Engineer: The target is a Bacillales protein annotated as a transposase with a putative helix-turn-helix domain. Its sequence is: MKRAYLIEIKPTTEQISKIRQTIGVCRYIYNLYISKNKEVYESEGKFLSGYDFSKWLNNIHTKECDQWIKEVSSKAVKQAIMNGDKAFKRFFKGLSKFPRYKKRRSNM

The starting binder is a 116-residue nanobody: EVQLVESGGGLVQPGRSLTLSCAASGFTISRRYMGWYRQAPGKQRELVAAIWGENTYYADSVKGRFTISRDNAKNSIYLQMNSLRPEDTALYYCAAMSRRTYSFYWGQGTQVTVSS

How does it sit on the target?

Analyst: Every structure and binding change here is a computational prediction rather than an observation. Numbering runs sequentially along each chain, without an antibody scheme.

The nanobody covers helices and loops rich in aromatic residues. In its CDR3, M97 lies against target Y41, F47 and F91, R99 meets target Y41 and E42, Y102 reaches target K38, Y41, E42 and F98, and F104 rests on target F91. In CDR1, R31 meets target S43 and E44, and Y33 leans on target F92. In CDR2, W52 and G53 face the target's G45 to F47 loop. From the framework, Y37 hydrogen-bonds to the backbone of target F92, and L47 touches target K93.

Engineer: Each step is compared with the working design, the best so far. Would the Y33T variant bind more weakly than the start, or more strongly?

Analyst: More weakly, by the prediction. The binder's Y33 ring rests against target F92, while the threonine variant has no reliable placement. A short, branched side chain probably cannot reach as far or cover as much. The start remains the working design.

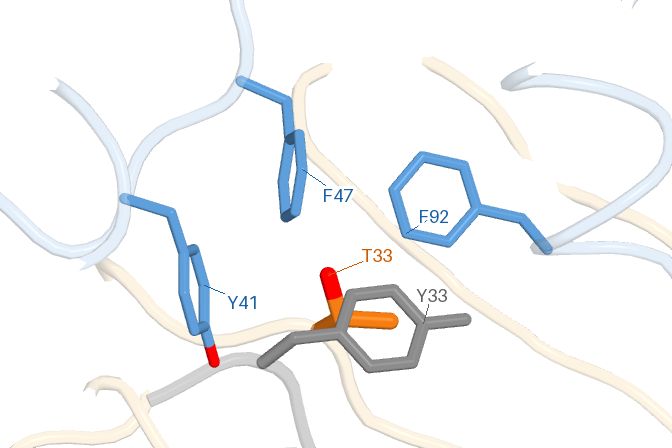
Y33T beside target Y41, F47 and F92, with the old side chain gray, the new one orange and target residues blue. Here and below, any dashes link polar atoms that lie close in one sampled model; the discussion ignores those that don't recur across predictions.

Engineer: True or false: R32Y with F104T strengthens binding.

Analyst: False; predicted binding gets far weaker. Binder R32 only grazes target Y41 and G45, and F104 lies against target F91. With both mutated, the binder has no dependable pose. Losing nonpolar contact at 104 is a plausible cause, but the two effects cannot be separated. Neither mutation is kept.

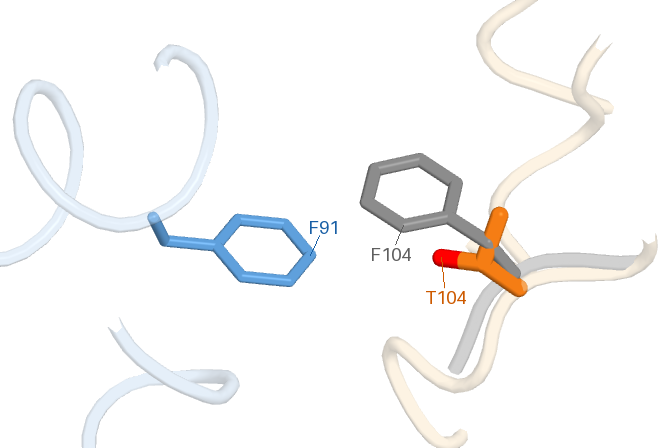
F104T near target F91, with the variant laid onto the earlier design's pose.

Engineer: Weaker or stronger: the binder with M97L?

Analyst: Stronger, as modelled, so L97 enters the working design. Like methionine, it sits among target Y41, F47 and F91 and hydrogen-bonds to Y41 through its backbone. The unchanged partners do not explain the gain. Leucine is less flexible, so it may give up less freedom on settling among those rings.

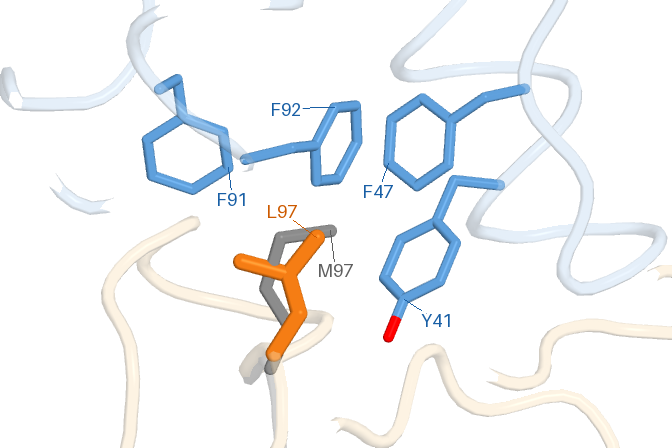
M97L among target Y41, F47, F91 and F92.

Engineer: Does F104V make this a better binder?

Analyst: No, it is predicted to be about the same, and F104 stays. In the working design that ring touches target F91 and F92, whereas valine reaches only F91. Elsewhere, binder Y33 gains contact with target F47, binder L47 with target F92, and binder L97 with target F98, which may offset the loss.

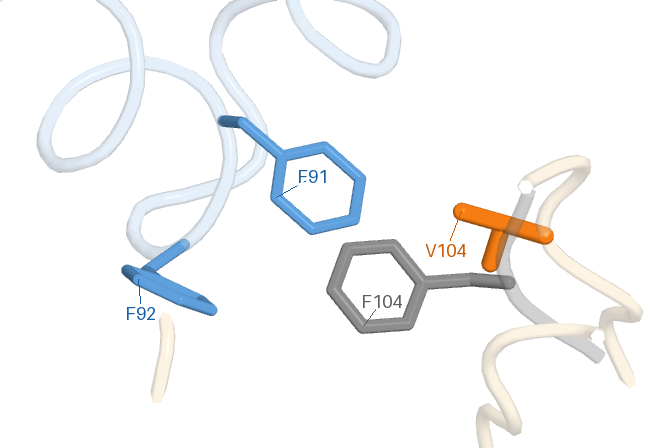
F104V beside target F91 and F92.

Engineer: Does L97R reduce the binder's affinity?

Analyst: Yes, computed affinity falls sharply, so L97 stays. Leucine nestles against target Y41, F47 and F91, but the arginine variant cannot be placed with confidence. A long, charged side chain probably pays heavily for shedding water in such nonpolar surroundings.

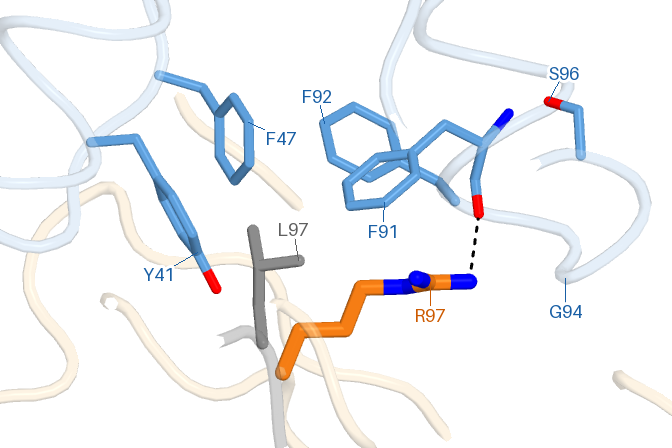
L97R with target Y41, F47, F91, F92, G94 and S96.

Engineer: Would the Y102F variant bind more weakly than the working design, or more strongly?

Analyst: More strongly, the model suggests, and F102 is carried forward. This CDR3 ring still lies against target K38, Y41, E42 and F98, but the hydroxyl and its hydrogen bond to E42 are gone. That bond may not repay the cost of pulling water away from both partners.

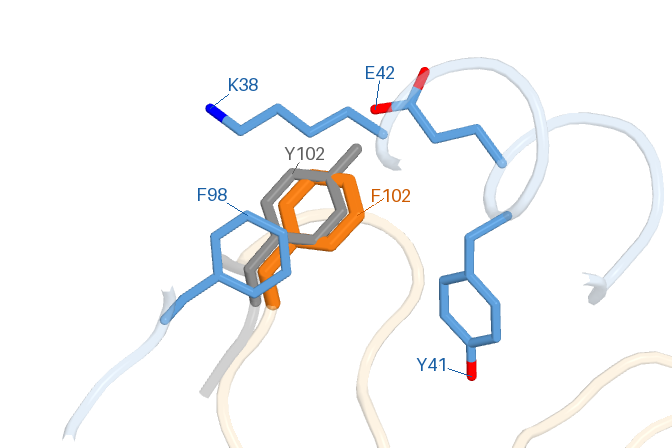
Y102F against target K38, Y41, E42 and F98.

Engineer: True or false: R31K with L97Y strengthens binding.

Analyst: False; binding is expected to be much weaker, and both are dropped. At the start, binder R31 hydrogen-bonds to the backbone of target S43 and touches E44, while L97 in the working design occupies the aromatic cluster. The variant has no trustworthy pose. Tyrosine may be too bulky or polar for the cluster, though R31K could contribute.

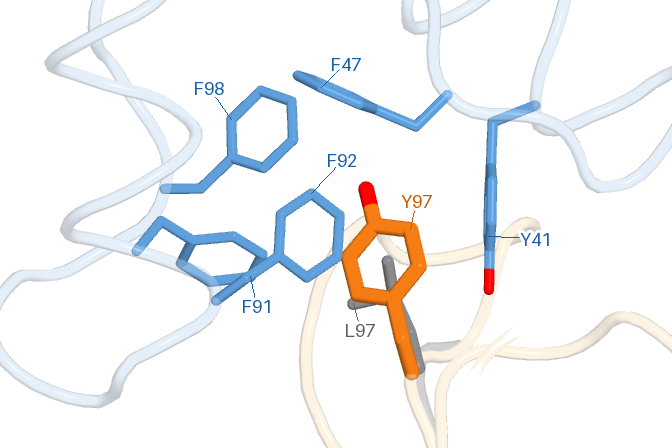
L97Y among target Y41, F47, F91, F92 and F98.

Engineer: With R32Q and S98V, is the binder weaker or stronger?

Analyst: Weaker, in the prediction. Binder R32 in CDR1 and S98 in CDR3 both brush target Y41. Glutamine forms a hydrogen bond to it, while valine makes no lasting target contact. These contacts do not explain the loss or show which mutation causes it, and neither is kept.

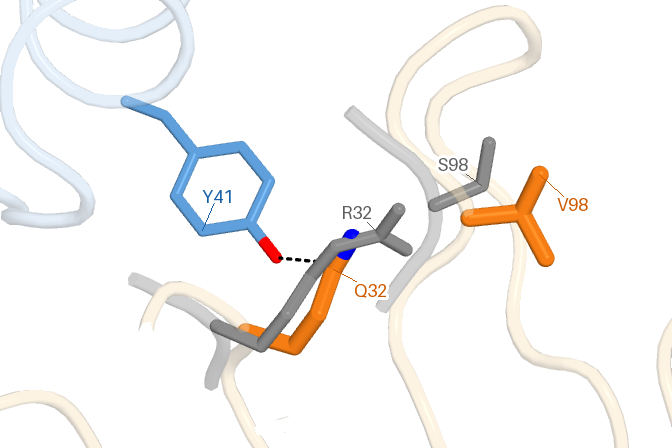
R32Q and S98V near target Y41.

Engineer: Do W52F and Y57E together make a better binder?

Analyst: No, modelled binding is essentially unchanged, so the working design stands. In CDR2, W52 now only skims target G45, K46 and F47, and phenylalanine skims G45 and F47. Binder position 57 has no persistent contact with either side chain, so there may be little to gain or lose.

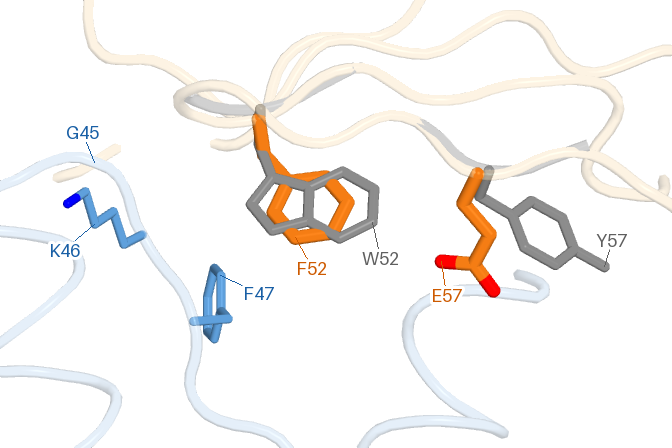
W52F and Y57E with target G45, K46 and F47.

Engineer: Do F102Y and S103G reduce affinity?

Analyst: Yes, they lower predicted affinity and are set aside. Tyrosine regains its hydrogen bond to target E42, and binder W52 settles against target F47. Binder position 103 has no steady contact either way. The result agrees with the earlier preference for phenylalanine at 102, although glycine could also loosen CDR3.

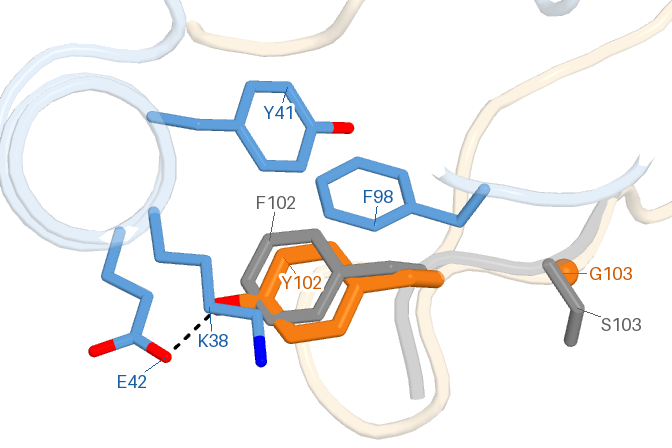
F102Y and S103G with target K38, Y41, E42 and F98.

Engineer: Would the Y33F variant bind more weakly, or more strongly?

Analyst: Probably neither; the predictions are roughly equal, and Y33 stays. Both rings lie against target Y41 and F92, and the hydrogen bond to Y41 survives because it comes from the binder's backbone. Taken with Y33T, this suggests that the ring matters and its hydroxyl is dispensable.

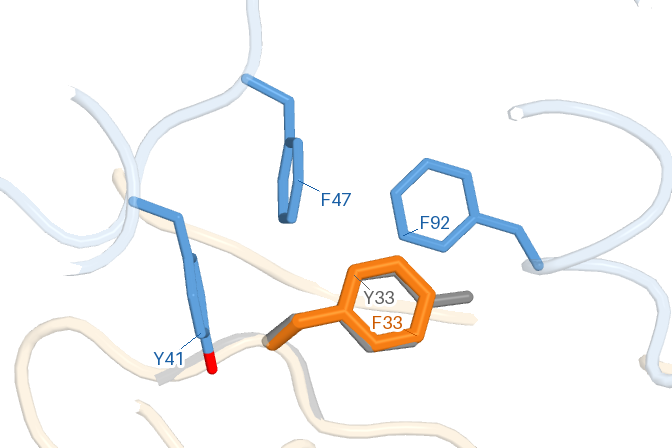
Y33F beside target Y41, F47 and F92.

Engineer: True or false: F102Q strengthens binding.

Analyst: False; computed binding gets weaker, so F102 remains. Glutamine still reaches target K38 and F98 but loses the ring's contact with Y41 and E42. A flexible, polar amide seems a poor substitute for a broad nonpolar face along this helix.

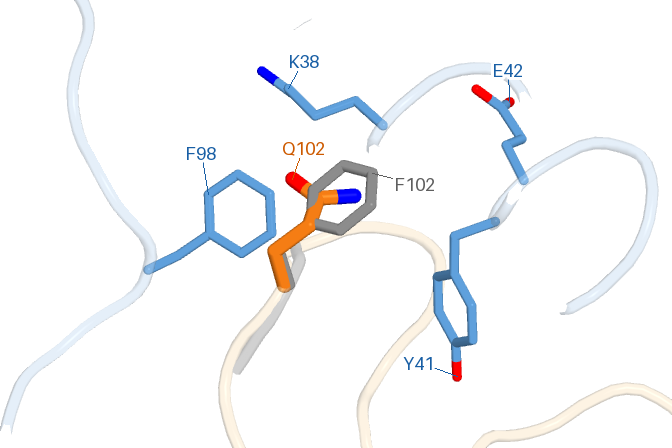
F102Q with target K38, Y41, E42 and F98.

Engineer: With W52F and R99K, weaker or stronger?

Analyst: Stronger, according to the model, and both join the working design. Binder R99 lies along target Y41 and hydrogen-bonds to the backbone of E42. Lysine gives up that bond and rests against both residues. At binder position 52, phenylalanine keeps only light contact with target G45 and F47. W52F made little difference alongside Y57E, which points toward K99, but no step tests it alone.

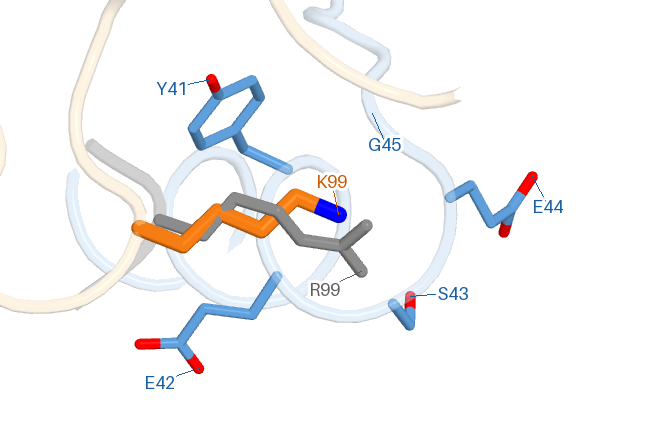
R99K beside target Y41, E42, S43, E44 and G45.

Engineer: Does G53Y make this a better binder?

Analyst: No, it is expected to bind about equally, and G53 stays. This CDR2 glycine grazes target G45 and K46, while tyrosine lies against K46. Added contact with a flexible loop lysine may simply be worth little.

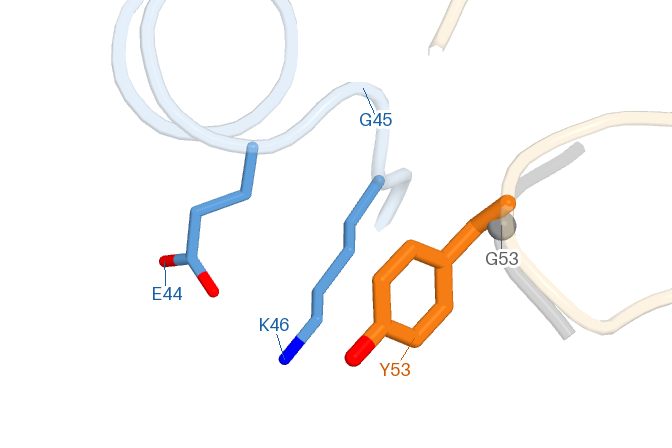
G53Y near target E44, G45 and K46.

Engineer: Do Y57F and L97D reduce affinity?

Analyst: Yes, predicted affinity drops steeply, and neither is kept. Binder Y57 only brushes target K93, whereas L97 sits against target Y41, F47 and F91. No reliable pose emerges for the variant. Burying aspartate's charge among those rings is the likelier problem, echoing L97R, though this step does not isolate it.

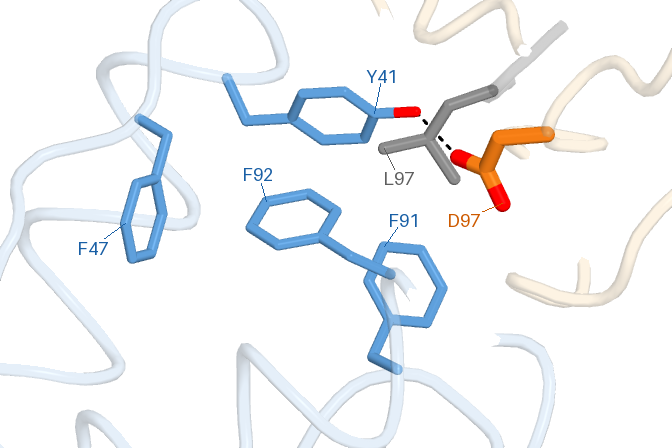
L97D among target Y41, F47, F91 and F92.

Engineer: Would F52M with L97I bind more weakly, or more strongly?

Analyst: More strongly, as computed, so both are carried forward. Where binder F52 skims the loop, methionine lies against target K46 and F47. Isoleucine keeps leucine's backbone hydrogen bond and aromatic neighbours, and also reaches target F92. Methionine's flexibility and isoleucine's different branching could each improve the fit, so the credit belongs to the pair.

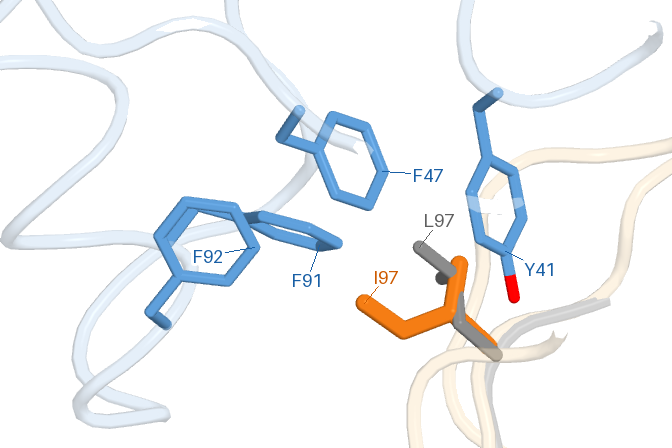
L97I among target Y41, F47, F91 and F92.

Engineer: True or false: F102R strengthens binding.

Analyst: False; modelled binding weakens, and F102 stays. Arginine keeps contact with target K38 and F98 but loses Y41 and E42, as glutamine does. It also brings a positive charge close to that of K38, which probably adds repulsion.

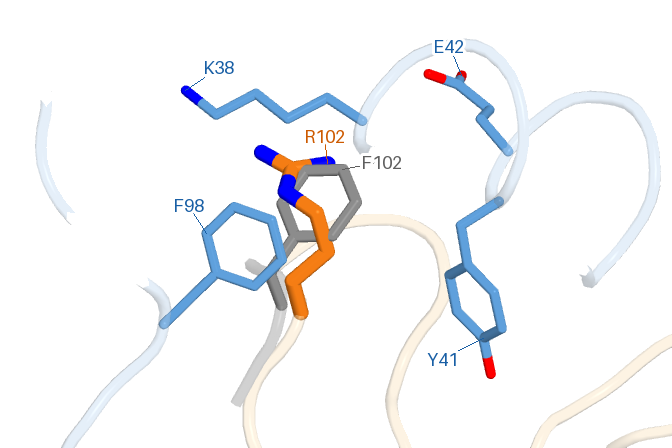
F102R with target K38, Y41, E42 and F98.

Engineer: Which design ranks highest overall?

Analyst: The one carrying W52M, M97I, R99K and Y102F relative to the start: EVQLVESGGGLVQPGRSLTLSCAASGFTISRRYMGWYRQAPGKQRELVAAIMGENTYYADSVKGRFTISRDNAKNSIYLQMNSLRPEDTALYYCAAISKRTFSFYWGQGTQVTVSS

It is predicted to bind far better than the starting design, and its interface is modelled with confidence.

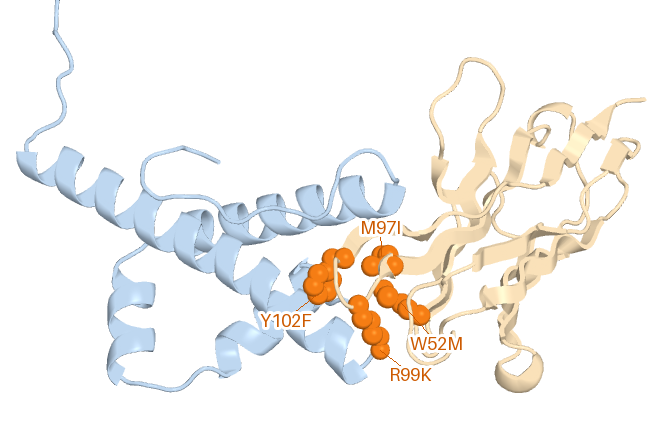
The whole final complex, with the target pale blue, the binder pale orange and the side chains that differ from the start as orange spheres.

Engineer: What does this target want from a binder?

Analyst: The predictions favor close nonpolar contact with the target's aromatic residues Y41, F47, F91, F92 and F98. Binder position 97 is central and suits a branched aliphatic side chain, leucine or isoleucine, with its backbone hydrogen-bonded to target Y41. At binder 102, phenylalanine is preferred over tyrosine, glutamine and arginine. Binder 33 favors a ring, with or without the hydroxyl.

Around that core, the top design sets M52 against target K46 and F47 and K99 against target Y41, though each arrives paired with another mutation. Binder Y37 keeps its hydrogen bond to the backbone of target F92, and binder 104 accepts phenylalanine or valine against target F91.

The predictions argue against charge at 97, threonine at 33 and polar replacements at 102. Tyrosine at 97 and threonine at 104 are also suspect, on the evidence of paired mutations. On this surface, a well-fitted nonpolar side chain appears to count for more than an extra hydrogen bond.